Nanobody variants against a response regulator receiver protein

Target, the response regulator receiver protein: MNKTEILVVGRHEQILETVVRLINNNPEWHGVGALTNAEAIQLFNHEVFDLVLLSSGIDKTEENDLRAYFIDHRPNTLIVQHYGGGSGLLTAEIYEALKNKQ

Starting nanobody, numbered sequentially rather than by an antibody scheme: EVQLVESGGGVVQPGGSLRLSCAASGFNFRILLEYWYRQAAGIERELIASIYDDGDLDYADSVKGRFTISRDNSENTMYLQMNSLRAEDTGLYYCVKWLFSLDDPDDLDLVWGQGTLVTVSS

Here is the predicted structure of the unmutated complex.
């Protein structure tokens, strides 16, 4: 089964677990979470992700480091920043990013 | 519905101080994470300070040692004490919080205030 592979990067364990669970409720999506830049990079190197979702709360220097790493290694990676709203807005942000890839 | 109201912005000279506050109103929520973001003209929003539900604090390098985030849980109010202000601190300062609904653990919400303007000018 070809699912959309989504890497979620955050800094708060409970928030990250909730976001990943919400993503995995969609049968078309598969989400995995990372709490640190090192963990995110390790996952990114071992899997091909269609989309990286960056949560709020990531330091700008660390965010810029991640964006640079992902683009340098796979330039076509979609990177979406979650700016706000409830759980339904998160889902809509993911759908909108994927729709615009086509 | 939760509303965040910032106050305390204004015009101040370099080297001066300001204290921002952010009050949360509403019912049936638990606050997990609280942030201050700022936005200067033509720049993306920047995370400058965080306070976790366990009390851990984090700061951007650009403000470390000059700004202090704190909160008063009895008033659902978060503060940012800004000292030794510089021209580059000018911008719109946003209060931001991650909220959990007490009624539904899947009802996770990231809420932003409208912002309060800080202008540092000589």
């Amino acid at each position: 089964m070809n699912k959309t592979e989504i890497l979620v990067v955050g800094r708060h364990e409970q928030i990250l677990e909730t976001v990943v669970r919400l993503i995995n409720n969609n049968p078309e999506w598969h989400g995995v979470g990372a709490l640190t830049n090192a963990e995110a990079i390790q996952l990114f190197n071992h899997e091909v992700f269609d989309l990286v979702l960056l949560s709020s709360g990531i330091d700008k220097t660390e965010e810029n480091d991640l964006r640079a790493y992902f683009i340098d290694h796979r330039p076509n990676t979609l990177i979406v920043q979650h700016y706000g709203g409830g759980s339904g807005l998160l889902t809509a942000e993911i759908y909108e990013a994927l729709k615009n890839k086509q | 519905e939760v509303q965040l109201v910032e106050s305390g912005g204004g015009v101040v000279q370099p080297g001066g101080s300001l204290r921002l506050s952010c009050a949360a109103s509403g019912f049936n929520f638990r606050i997990l994470l609280e942030y201050w973001y700022r936005q200067a003209a033509g720049i993306e929003r920047e995370l400058i300070a965080s306070i976790y539900d366990d009390g851990d604090l984090d700061y951007a390098d650009s403000v470390k040692g000059r700004f202090t985030i704190s909160r008063d849980n009895s008033e659902n109010t978060m503060y940012l004490q800004m000292n030794s202000l510089r021209a580059e601190d000018t911008g719109l300062y946003y209060c931001v919080k991650w909220l959990f609904s007490l009624d539904d653990p899947d009802d996770l919400d990231l809420v932003w205030g409208q912002g309060t303007l800080v202008t540092v000018s000589s």

The structures and outcomes described here are all computed predictions, with no measurement of binding behind them.

1. What does Leu108Ser do in the nanobody's CDR3 loop? The variant ranks lower than the starting design. Leu108 rests against target Ile15 and Thr18, and its backbone hydrogen-bonds to that of target Ser87. With serine, no reliable pose is predicted. A small polar side chain probably cannot cover this largely nonpolar patch of helix.

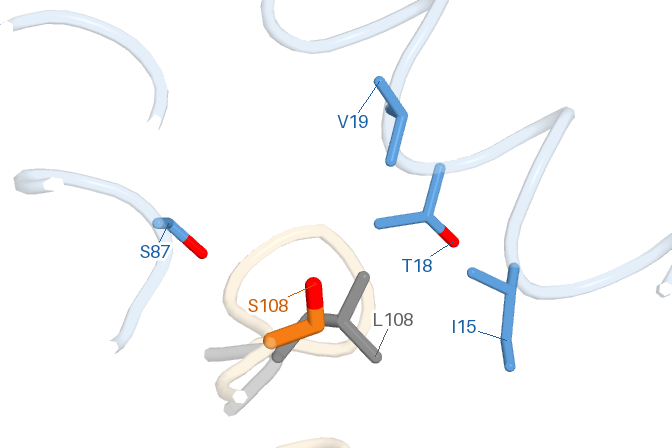
Leu108Ser overlaid on the earlier pose, with the old side chain gray, the new one orange, and target Ile15, Thr18, Val19 and Ser87 blue. These views use one predicted model apiece and draw its polar contacts as dashes; the text counts only contacts that most of the models share.

2. How does the neighboring replacement Asp109Ser fare? It is predicted to be harmless but brings no gain, so the starting design remains the current lead. Asp109 lies against target Gly86 and hydrogen-bonds to its backbone, whereas serine only grazes Gly85 and Gly86. That hydrogen bond appears to be dispensable.

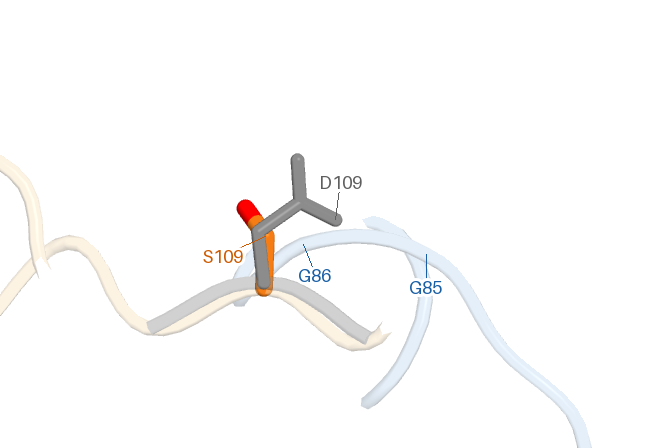
Asp109Ser beside target Gly85 and Gly86.

3. Where does Trp98Leu, also in CDR3, rank? Far lower than the current lead. The tryptophan contacts target Ile15 and His82, while the leucine variant cannot be placed on the target with confidence. Leucine may have the wrong shape for this spot, despite being hydrophobic.

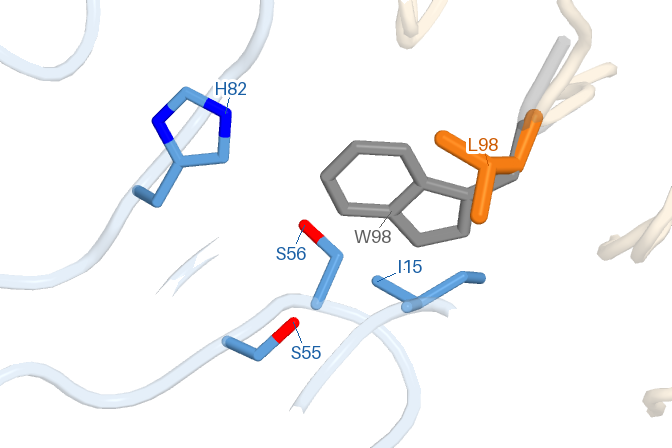
Trp98Leu overlaid on the earlier pose, near target Ile15, Ser55, Ser56 and His82.

4. What follows from Leu110Ala? This CDR3 replacement is predicted to be harmful. Leu110 sits against target Gly84 and shares a main-chain hydrogen bond with Gly85, and the alanine variant has no dependable pose. Since alanine keeps the same backbone groups, the likelier problem is a side chain too short to reach the target.

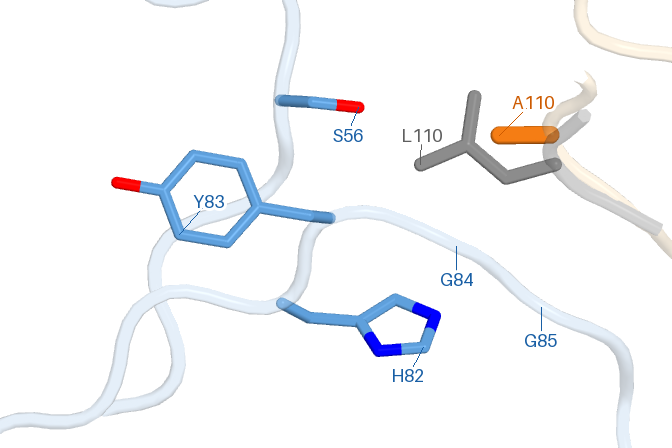
Leu110Ala with target Ser56, His82, Tyr83, Gly84 and Gly85.

5. How does Asp58His in CDR2 compare? It ranks higher and becomes the current lead. The aspartate has no consistent contact with the target, and the histidine just brushes target Asp59. So light a touch hardly explains the result, but removing a negative charge near Asp59 may relieve repulsion.

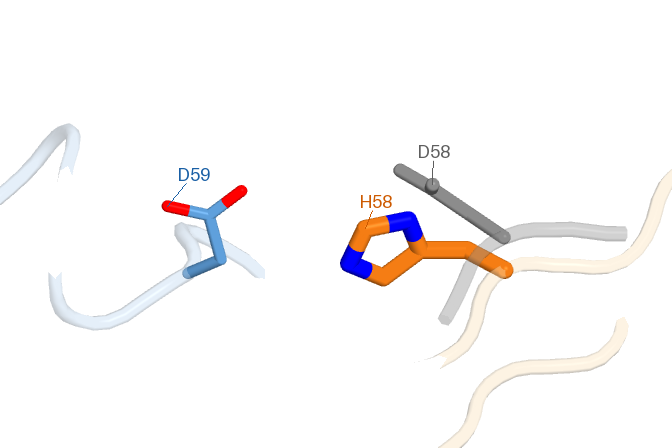
Asp58His next to target Asp59.

6. What is the effect of Leu108Arg? It is predicted to be very harmful. Leucine's fit against target Ile15 and Thr18 gives way to a complex too uncertain to interpret. Arginine offers plenty of length, but it probably brings a charge onto a surface better suited to a compact hydrocarbon group.

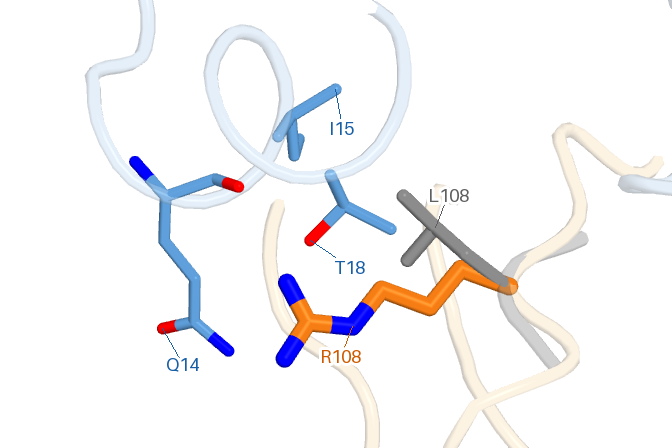
Leu108Arg overlaid on the earlier pose, near target Gln14, Ile15 and Thr18.

7. What happens with Asp106Gly + Asp109Thr in CDR3? The pair ranks far lower, and no trustworthy pose emerges. In the current lead, Asp106 forms a salt bridge with target Arg21, touches Leu22 and hydrogen-bonds through its backbone to Ser87. Asp109 only skims target Gly85 and Gly86. Position 106 has more to lose, although this variant alone cannot separate the replacements.

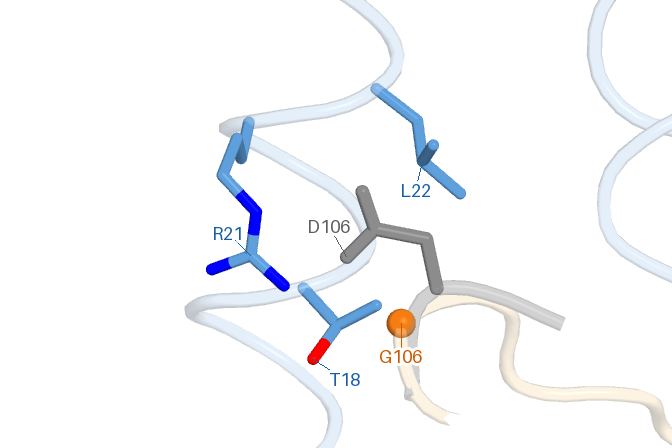
Asp106Gly from the paired variant, overlaid on the earlier pose near target Thr18, Arg21 and Leu22.

8. And Asp106Gly by itself? This too ranks far lower, again without a reliable pose, so the threonine is not needed for a large drop. Glycine has no side chain to pair with target Arg21 or lean on Leu22, and its flexibility may also loosen the loop.

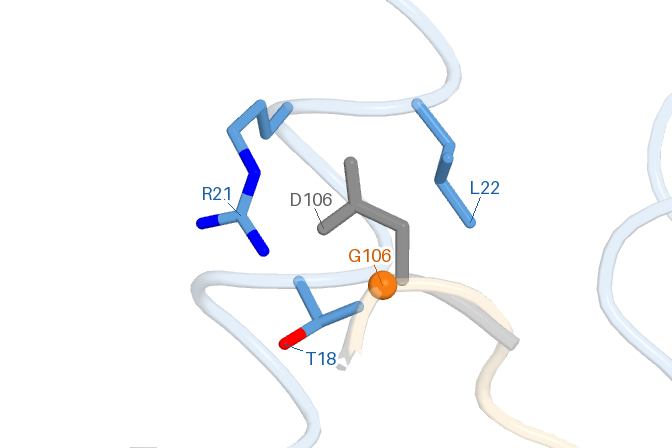
Asp106Gly alone, overlaid on the earlier pose near target Thr18, Arg21 and Leu22.

9. How does CDR3 respond to Phe100Leu + Leu110Asn? The combination is predicted to be helpful, and both replacements are carried forward. Either residue at position 100 only grazes target Gln14. Leu110 by now lies against target Ser56, Tyr83 and Gly84. Asparagine keeps the Gly84 contact and the main-chain bond to Gly85, and hydrogen-bonds to Ser56.

Elsewhere, binder Arg30 gains a hydrogen bond to target Gln14, as does the backbone of binder Leu32 to target His12. Better polar pairing may account for the gain, but neither replacement can be credited alone.

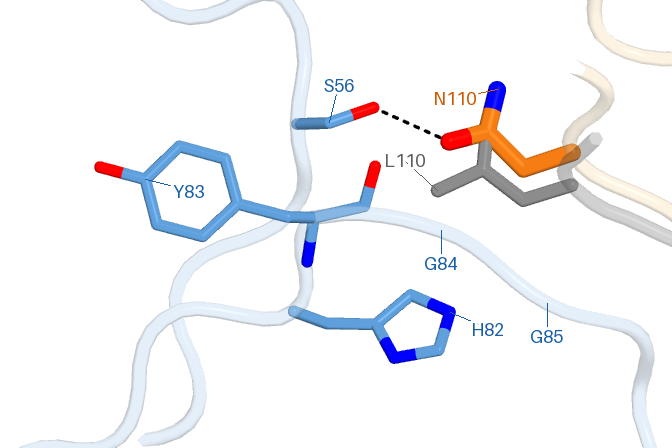
Leu110Asn with target Ser56, His82, Tyr83, Gly84 and Gly85.

10. What comes of reversing a CDR2 charge with Asp56Arg? The variant ranks higher and takes over as the current lead. Where the aspartate has no steady partner, arginine forms a salt bridge with target Glu13. Binder His58 also settles against target Asp59 and hydrogen-bonds to it. A long, positive side chain seems well matched to this acidic part of the target.

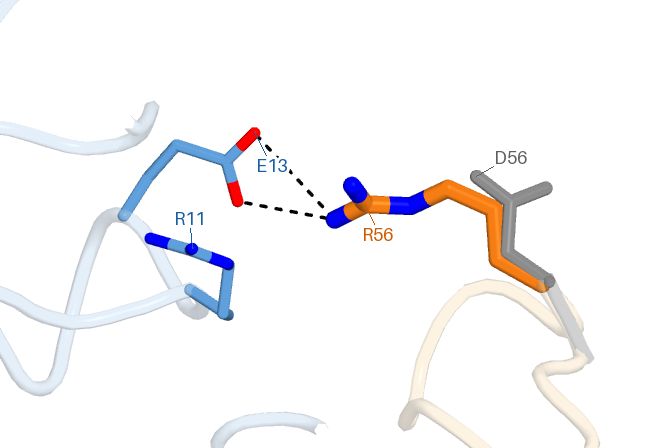
Asp56Arg with target Arg11 and Glu13.

11. Where does Trp98Ile place? It ranks about level with the current lead, so tryptophan stays. Isoleucine keeps the contact with target Ile15 but not with His82, and binder Tyr37 trades a hydrogen bond to the backbone of target Gly57 for contact with Tyr83. An aromatic ring is apparently unnecessary here. The contrast with leucine may reflect different branching or the replacements adopted since.

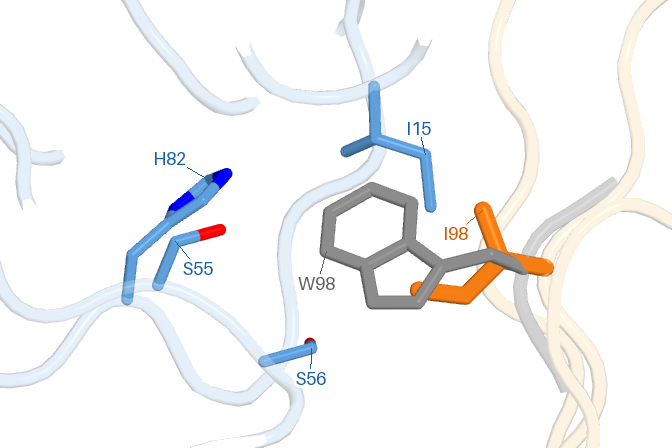
Trp98Ile near target Ile15, Ser55, Ser56 and His82.

12. What does Leu32Ser do in CDR1? It is predicted to be harmful. Leu32 nestles against target His12, Gln14 and Ile15, with a hydrogen bond from its backbone to His12. Serine retains only the packing against His12, and neighboring binder Leu33 loses touch with Ile15. Reduced hydrophobic cover at the start of this target helix is the likely cost.

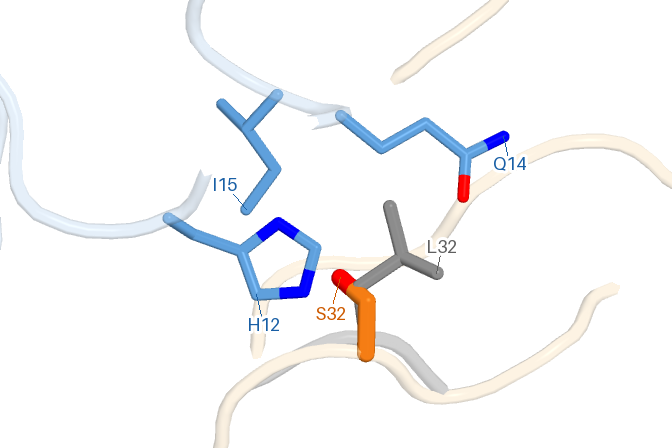
Leu32Ser with target His12, Gln14 and Ile15.

13. How does Tyr35Ile, also in CDR1, turn out? It ranks higher and is kept in the current lead. The tyrosine hydrogen-bonds to target Ser56 and lies against Ser56 and Gly57, while isoleucine scarcely reaches Gly57. Binder Tyr37 loses its hold on Gly57 too, so the local contacts do not explain the gain.

Farther away, binder Asp53 now rests against target His12 and binder Arg56 hydrogen-bonds to the backbone of target Arg11. The smaller side chain may let the nanobody settle toward these residues, even though binder Asp54 comes close to the like charge of target Glu13.

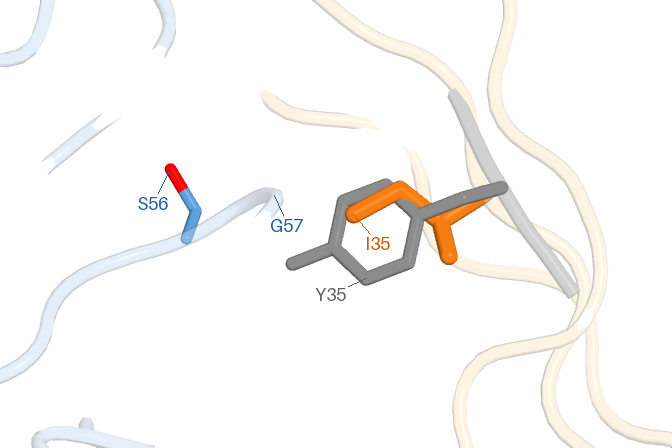
Tyr35Ile beside target Ser56 and Gly57.

14. What about Asp109His? The ranking is essentially unchanged, and aspartate is retained. Asp109 has only glancing contact with target Gly85 and Gly86, and histidine with Gly86 alone. Together with the serine variant, this suggests that the side chain here contributes little.

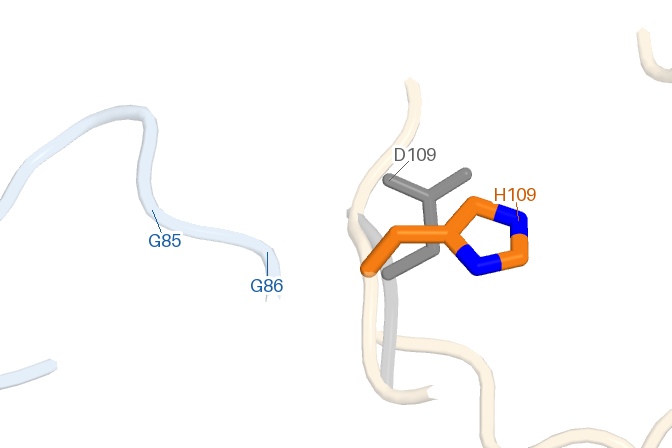
Asp109His beside target Gly85 and Gly86.

15. How does Leu108Thr compare with the current lead? It ranks lower. Threonine still meets target Thr18 but loses leucine's contact with Ile15 and the backbone hydrogen bonding to Ser87. Nearby, binder Pro105 loses its backbone hydrogen bond to target Arg21, and binder Asp106 parts from target Leu22. Serine, arginine and threonine all point to a need for leucine's nonpolar bulk, which may also position the surrounding loop.

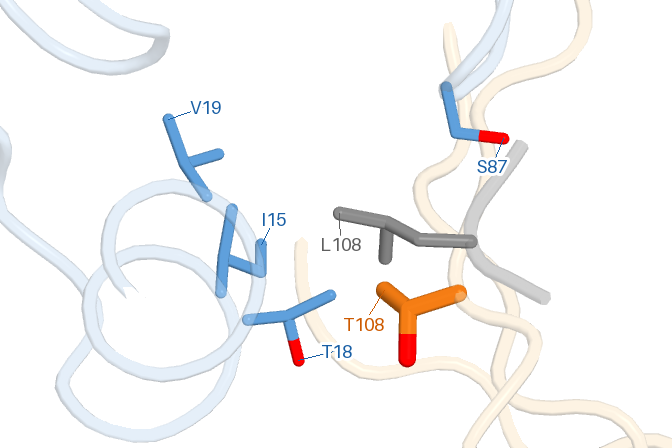
Leu108Thr with target Ile15, Thr18, Val19 and Ser87.

16. What results from Asn110Leu, which restores the starting residue? It is predicted to be harmless, with no advantage, so asparagine stays. In the current lead, Asn110 hydrogen-bonds to the backbone of target Tyr83, and leucine leans against that residue instead. Either interaction seems adequate, which cautions against attributing the gain from Phe100Leu + Leu110Asn to asparagine.

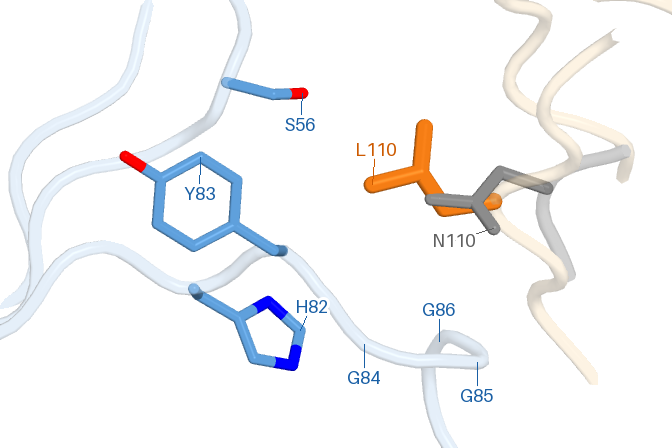
Asn110Leu with target Ser56 and the stretch from His82 to Gly86.

The best design overall is variant 13, which carries Tyr35Ile + Asp56Arg + Asp58His + Phe100Leu + Leu110Asn. It ranks far higher than the start, and its interface is predicted with confidence.

Its sequence: EVQLVESGGGVVQPGGSLRLSCAASGFNFRILLEIWYRQAAGIERELIASIYDDGRLHYADSVKGRFTISRDNSENTMYLQMNSLRAEDTGLYYCVKWLLSLDDPDDLDNVWGQGTLVTVSS

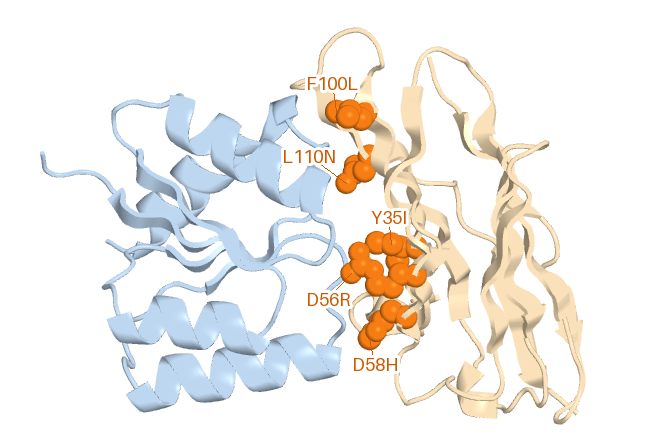
The whole final complex, with the target pale blue, the binder pale orange and the side chains that differ from the start as orange spheres.

What does this target want from a binder? The predictions favor hydrophobic cover for the helix around target Ile15 and Thr18, supplied by leucines at binder positions 32 and 108. Position 98 also meets Ile15, and tryptophan and isoleucine serve about equally there. Around this patch, the predictions favor complementary charged and polar groups: binder Asp106 for target Arg21, binder Arg56 for target Glu13, and binder His58 for target Asp59.

Binder position 110 accepts a medium-sized side chain, either asparagine or leucine, against the target's glycine-rich loop. Isoleucine is preferred to tyrosine at position 35, and position 109 tolerates serine or histidine. Leucine at 100 is supported only as part of a pair.

The predictions argue against polar or charged residues at binder position 108, serine at 32, glycine at 106, alanine at 110, and aspartates at 56 and 58 facing the target's acidic side chains. Leucine at 98 is also disfavored, at least in the starting background.